The target is a VapC family toxin from a type II toxin-antitoxin system of Azospirillum: MTTFFDTNALIYLLDKQSPYHASSMNELQKCKAMGPVVVCDMVYCEFSVGMESKEAVDAAISAYAFERFRGSDEALVRAGAAFRRYKDFVREERRKQNAPPVSEEERRKVLPDFIVGAIAEAEECPLVTRDKTHYEKWFAVLKLILLQKSC

The starting design is a 67-residue minibinder: SLDERYARMNLDELIEALRELADANPDDPDHRKVYEPFSDAAEMNGGRMSDKQMDAARKTLRVFSRR

This is the structural model for those sequences.
Amino acid sequence: MTTFFDTNALIYLLDKQSPYHASSMNELQKCKAMGPVVVCDMVYCEFSVGMESKEAVDAAISAYAFERFRGSDEALVRAGAAFRRYKDFVREERRKQNAPPVSEEERRKVLPDFIVGAIAEAEECPLVTRDKTHYEKWFAVLKLILLQKSC
Amino acid sequence: SLDERYARMNLDELIEALRELADANPDDPDHRKVYEPFSDAAEMNGGRMSDKQMDAARKTLRVFSRR
């Protein structure tokens, strides 16, 4: 069984000071016993923000034995459709509350989550994450593996 | 050659070589960021790595030793 990691789950592997580090390492070990662990192109891109070169990104990913996963056109269209439903939902909720519309900049902050969630859902694979908020609401059949804070 | 030398190294030797490169380049965060994942992954796997992970360690040493 193939398992996807989102960007924060991947970052926590490198961050021994994170309260999620131990949980992320444990989930990696468990998931590797069940099959490949993968990161999609959006996760690769976001992970690269903390690195100085492609070679460093690739080395870190390869050290943990992650594989790259290219999302399908179907998954990307699904991401777009789900993001449109999210935007319509937020607009309606703000209208009901007589609140101003959410800015375009603020809405764009969550689009990467929709891409990651749609790819994992289309492949019928679980996704490791710290934060289920948007995944759970917008991807009804996506299985989530939640990281736990260490005590 | 360095390539032939890295090909003969076992896991502990590869990780030690990565650590030595990171220690020799304290001002380059990438050197540190490539060493620690290999050390962590080996520890997680009881001191073992797959052939693909071993090849990744060798490639990493080749790339970062020449920078």

The site spanned two stretches of the target. One ran from Leu14 and Lys16 along a helix bearing Met25, Leu28 and Gln29. The other began with a loop, Gly50 to Ser53, and continued along a helix rich in small residues, including Ala56, Ala59 and Ala63, to Tyr64 and Ala65. The binder met this surface with its third and fourth helices and its tail. All structures and effects described here were computed, and none was measured.

The first mutant, M44H, gave about the same predicted affinity as the starting design. Met44, on the binder's third helix, had lain against the target's Met25, Leu28 and Gln29. Histidine kept the Met25 contact and formed a backbone hydrogen bond with Gln29, while binder Ala41 came to rest on target Tyr64. These shifts may have offset the lost packing, and the change was not kept.

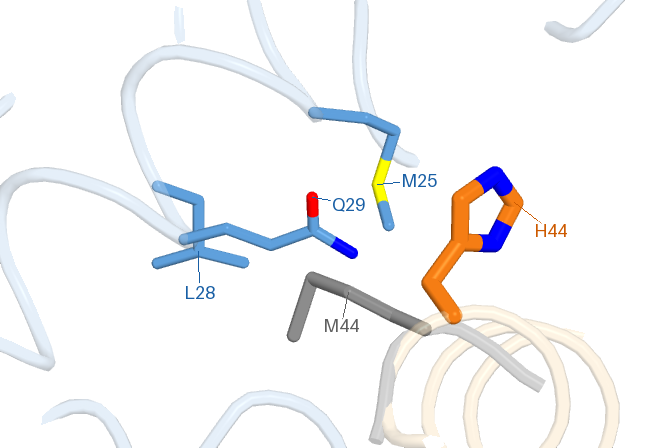
M44H beside target Met25, Leu28 and Gln29, with the old side chain in gray, the new one in orange and target residues in blue. Here and below, any dashes link polar atoms that lie close in one sampled model; some don't hold up in repeat predictions, and the text doesn't count them.

For the D30E mutant, the interface was predicted to bind better. Asp30, early in the third helix, had hydrogen-bonded to the backbone of target Glu52. Glutamate kept that bond and added bonds to both the backbone and side chain of target Ser53. Its extra methylene probably let the carboxylate reach further along the loop, where backbone NH groups make good partners for an acid. This became the running best.

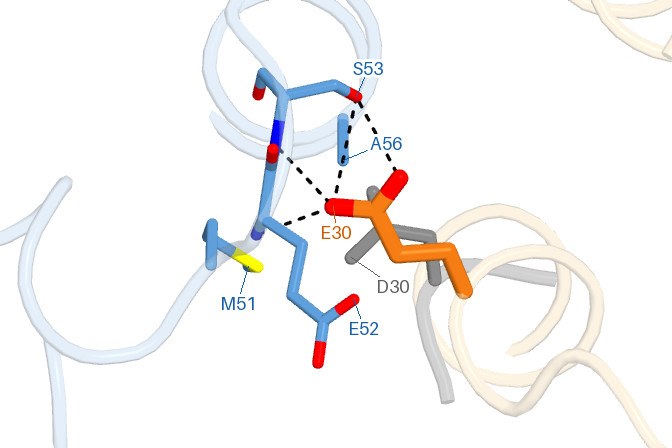
D30E with target Met51, Glu52, Ser53 and Ala56.

R67N was expected to lower affinity relative to the running best. Arg67, the binder's last residue, had hydrogen-bonded to target Ser53. Asparagine made no lasting contact with the target, probably because it was too short to span the gap.

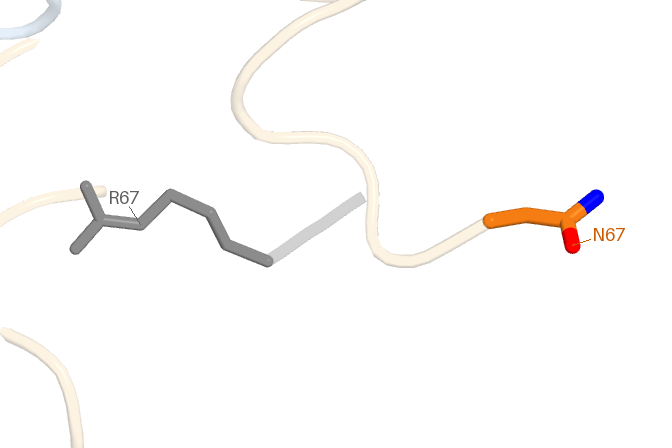
R67N, with the old binder laid onto the new pose and no target residue near enough to draw.

Introduced into the running best, Q53E was a setback for predicted binding. Gln53, on the binder's fourth helix, had hydrogen-bonded to the backbone of target Ala63. Glutamate lost that bond and formed a salt bridge with target Lys32, while binder Lys52 paired with target Glu67. An amide can donate a hydrogen bond to a backbone carbonyl and a carboxylate cannot, and the new charge pairs apparently did not make up the difference.

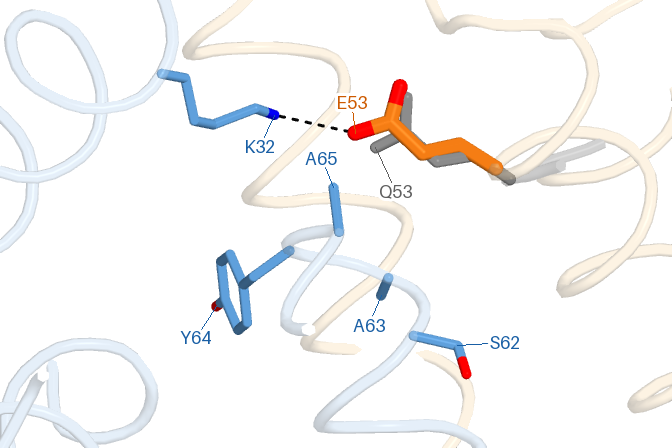
Q53E with target Lys32, Ala63, Tyr64 and Ala65.

Combining E30Q, P37V and F38H gave a large loss in predicted affinity. In the binder's third helix, Glu30 had held the target loop, Pro37 had touched target Leu14, Ala60 and Tyr64, and Phe38 had covered target Ala59 and Ala63. The mutant could not be placed reliably on the target, so there were no new contacts to read, and no single change could be blamed.

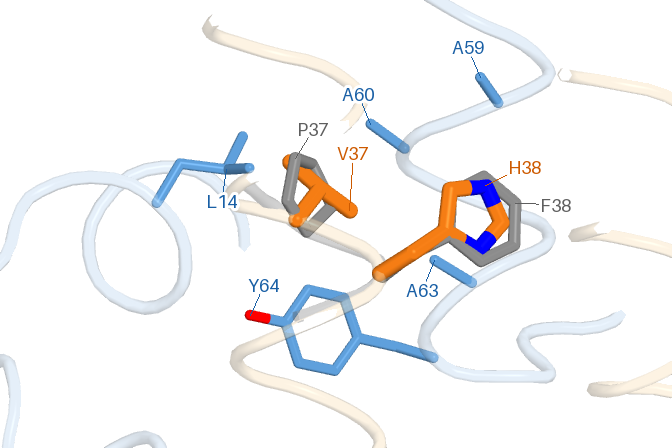
P37V and F38H with target Leu14, Ala59, Ala60, Ala63 and Tyr64.

With V34I, the modelled interface bound far worse. Isoleucine sat on target Ala56 and Ala59 just as the third-helix valine had, but its neighbours suffered. Binder Glu30 lost its bond to the Glu52 backbone, and binder Pro37 and Ala41 came away from target Leu14 and Tyr64. One added methylene in a snug spot may have been enough to shift the helix.

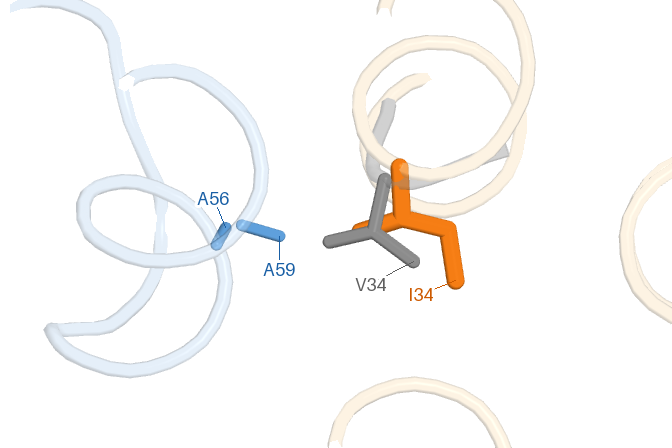
V34I against target Ala56 and Ala59.

E30H was expected to lower affinity sharply. Histidine merely leaned on target Glu52, making none of glutamate's hydrogen bonds to the loop, and binder Arg67 let go of target Ser53 as well. The ring seemed a poor substitute for a flexible acid that could accept several bonds at once.

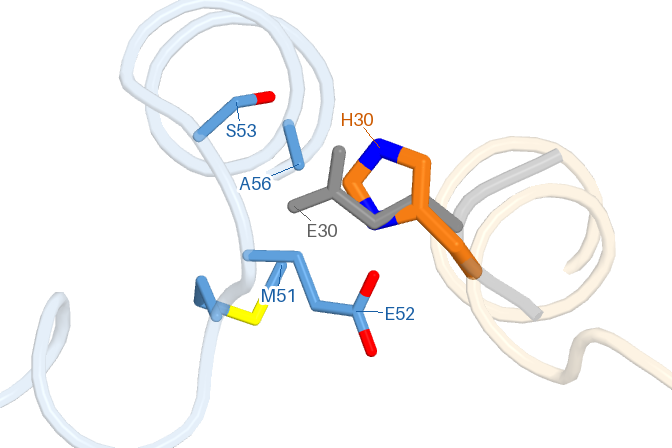
E30H beside target Met51, Glu52, Ser53 and Ala56.

V63I was a neutral change for predicted binding. Valine and isoleucine both rested against target Glu55 from the binder's fourth helix. Unlike position 34, this spot appeared to have room for the same enlargement, but the extra carbon found no new partner, and valine stayed.

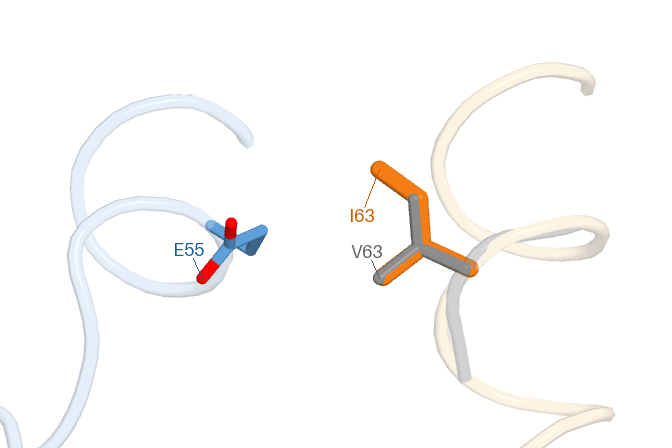
V63I next to target Glu55.

The T60M mutant showed a loss in predicted affinity. Thr60, on the fourth helix, had touched target Ala59, and methionine extended that contact to Glu55 and Asp58. However, binder Glu30 lost its bonds to the loop backbone and ended up near the like charge of target Glu55. The longer side chain seems to have gained local packing at the cost of a more valuable contact.

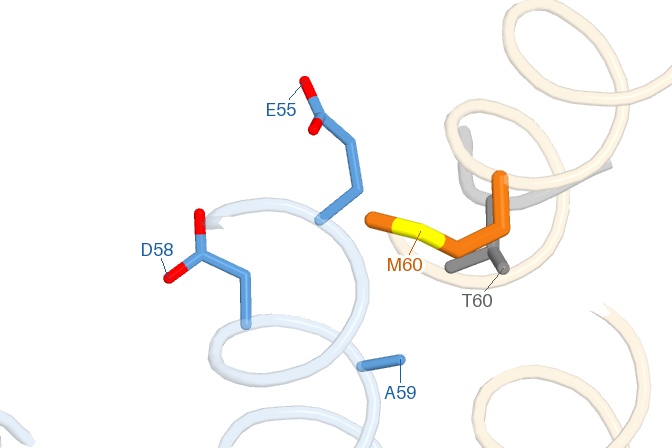
T60M with target Glu55, Asp58 and Ala59.

With E30P, D40R and F64Y together, the interface was predicted to bind far worse. Proline at 30 could not reproduce glutamate's hydrogen bonds. Asp40, on the third helix, had formed a salt bridge with target Lys16, whereas arginine put a positive charge beside that lysine, despite also touching His21 and Met25. On the fourth helix, tyrosine only grazed the target's Glu55 and Ala56, where Phe64 had sat firmly. Any of the three could have contributed.

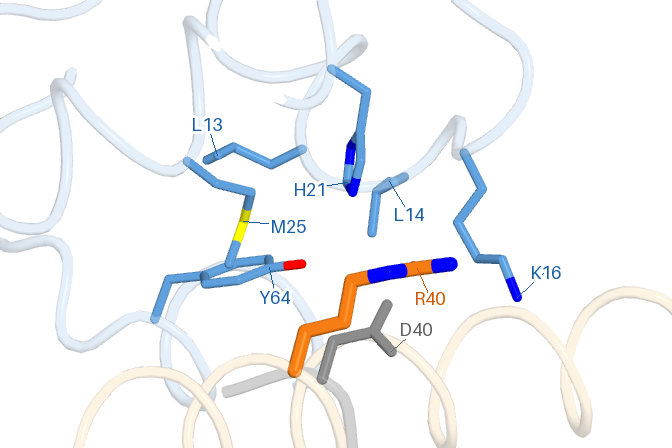
D40R among target Leu14, Lys16, His21, Met25 and Tyr64.

The combination of V34I, M49L and A56V was expected to lower affinity greatly, and it yielded no dependable model of the complex. Binder Met49, in a loop, and Ala56, on the fourth helix, had only brushed target Ala63 and Ser62, respectively. V34I had already been costly alone and could account for the result, leaving the other two changes hard to judge.

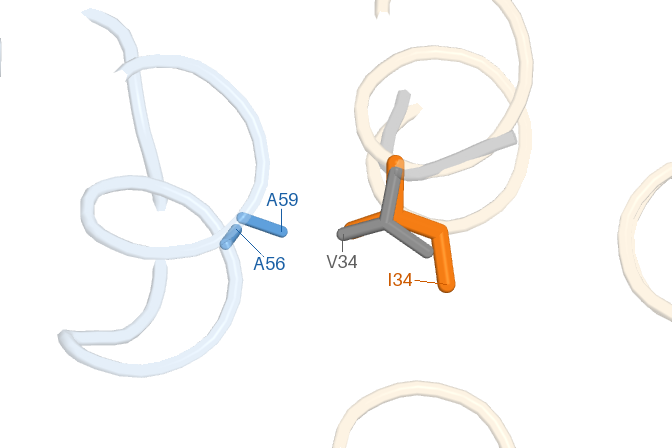
V34I with target Ala56 and Ala59.

Introduced together, M49L, Q53V and V63N were a major setback for predicted binding. Binder Leu49 made no persistent contact, and Asn63 still lay against target Glu55. Valine at 53 touched target Ala63 but could not hydrogen-bond to its backbone, and the link from binder Arg67 to target Ser53 also vanished. The result fitted a need for a donor at 53, though it did not isolate that change.

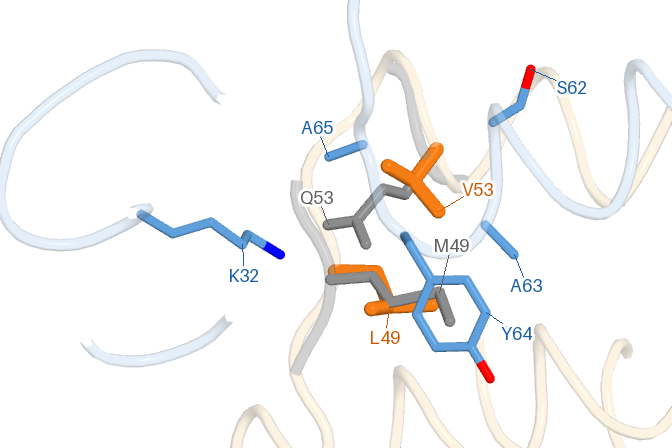
Q53V and M49L near target Ser62, Ala63, Tyr64 and Ala65.

Mutant F64L brought a large drop in predicted affinity. The binder's phenylalanine had packed against target Glu55 and Ala56, and leucine failed to hold on to either. Binder Glu30 also lost its bonds to the loop backbone, and Arg67 its bond to target Ser53. The broad ring probably steadied this whole end of the interface in a way that a smaller hydrophobic group could not.

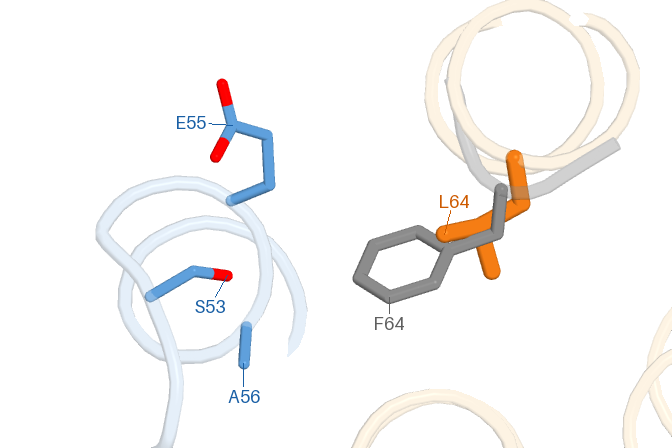
F64L with target Ser53, Glu55 and Ala56.

For N45E, the computed interface bound better. Asn45, late in the binder's third helix, had scarcely reached target Lys32, while the longer, negatively charged glutamate formed a salt bridge with it. Q53E had reached the same lysine, but position 45 had no hydrogen bond with the target to give up, which may explain the different outcome. N45E joined D30E in the running best.

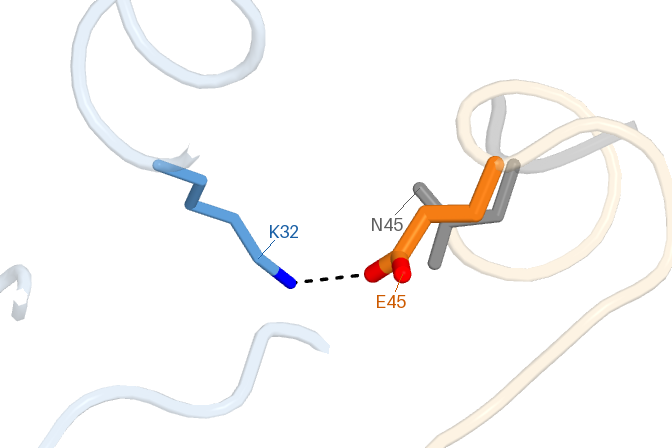
N45E and target Lys32.

E30H, K33L and E45Q together were expected to lower affinity steeply from the new running best. This time binder His30 did hydrogen-bond to target Glu52, but it missed Ser53. Leucine at 33, on the third helix, traded lysine's bond to the target Gly50 backbone for packing on Leu14, and neutral Gln45 gave up the salt bridge to Lys32. Binder Arg67 also switched from target Ser53 to Glu52. With several polar contacts disturbed, the cost could not be divided among the changes.

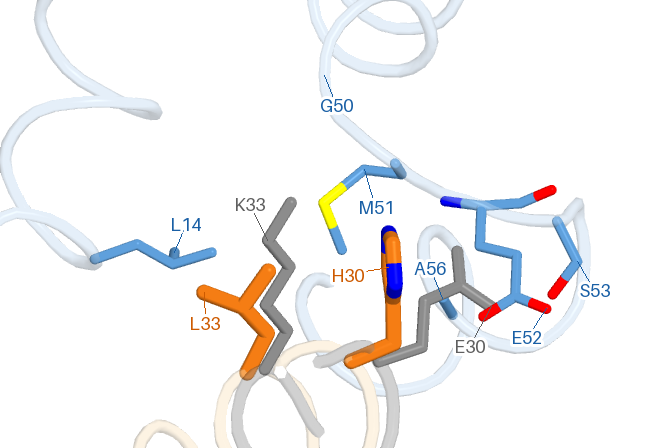
E30H and K33L with target Leu14, Gly50, Glu52 and Ser53.

In this binder, D27G was neutral for predicted binding. Position 27 lay in the loop before the third helix, and neither aspartate nor glycine made a stable contact with the target. The change was not carried forward.

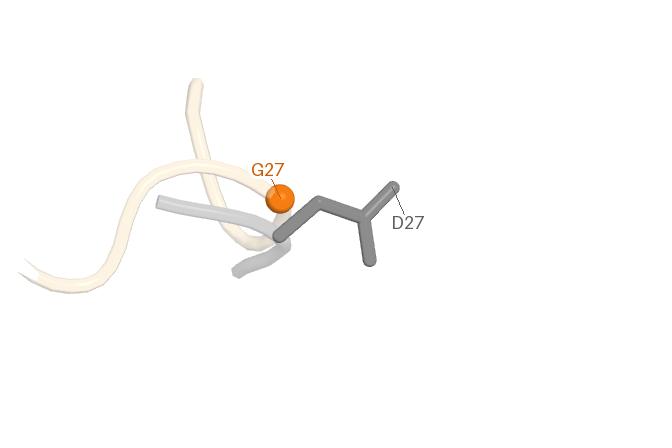
D27G, with no target residue close enough to be shown.

The mutant carrying D40S, A41Q and E45P lost predicted affinity. Binder Ser40 and Pro45 gave up the salt bridges to target Lys16 and Lys32. Gln41 hydrogen-bonded to Lys32 in place of alanine's contact with Tyr64, and binder Met44 slipped off target Leu28. Removing both acids was a plausible cause, though proline could also have distorted the helix.

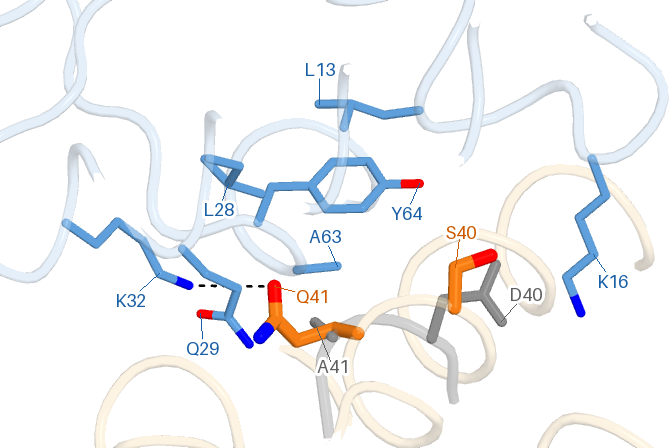
D40S and A41Q with target Lys16, Leu28, Lys32 and Tyr64.

With L2R, P37A and A41F, the interface was predicted to bind better. Position 2, on the binder's first helix, had no regular target contact before or after. Alanine at 37 kept only the Tyr64 contact, and binder Lys33 now lay against target Leu14. Where Ala41 had touched just Tyr64, phenylalanine spread across target Leu28, Tyr64 and Ala65. Filling that hydrophobic patch was the likeliest source of the gain, although no mutant tested it alone. The gain came even though binder Glu45 lost its salt bridge and Phe38 left target Ala59. All three changes were kept.

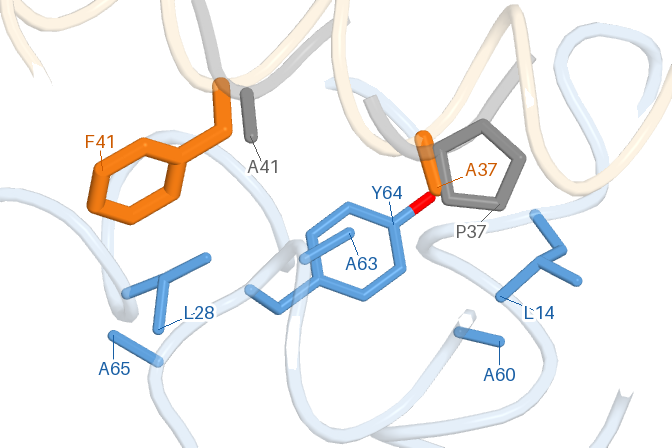
A41F and P37A with target Leu14, Leu28, Tyr64 and Ala65.

The best design overall thus carried L2R, D30E, P37A, A41F and N45E. It had a confidently modelled interface and was predicted to bind far better than the start: SRDERYARMNLDELIEALRELADANPDDPEHRKVYEAFSDFAEMEGGRMSDKQMDAARKTLRVFSRR

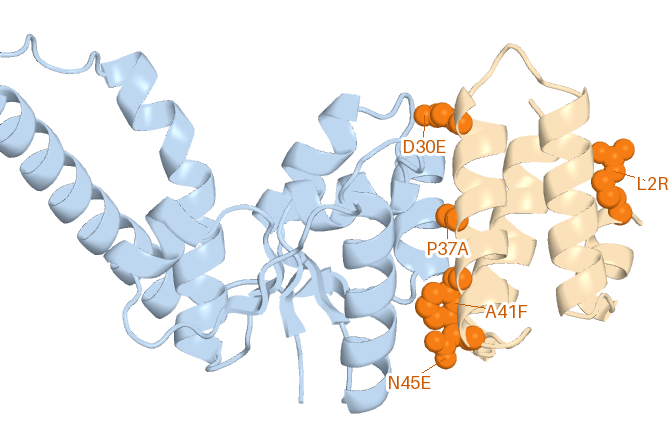
The final complex, with the target in pale blue, the binder in pale orange and side chains that differ from the start as orange spheres.

For this target, the predictions favor a binder that grips the Glu52 and Ser53 loop with a glutamate at position 30, supported by a long hydrogen-bond donor, arginine, at 67 and a phenylalanine at 64. Over the target's alanine-rich helix they favor a close fit, with valine at 34 and threonine at 60. Binder Phe38 covered target Ala63 in the best design, while glutamine at 53 offered a donor to that residue's backbone.

Toward target Met25, Leu28 and Tyr64, the favored design presented a large aromatic at 41, accompanied by alanine at 37 and methionine at 44. Acids at 40 and 45 appeared to suit the target's Lys16 and Lys32, though the first was never changed alone and the second's salt bridge did not survive in the best design. Positions 27, 44 and 63 tolerated the single changes tried. The predictions argue against added bulk at 34 or 60, histidine at 30, smaller side chains at 64 or 67, and extra packing or salt bridges that cost a hydrogen bond to the target's backbone at the loop or at Ala63.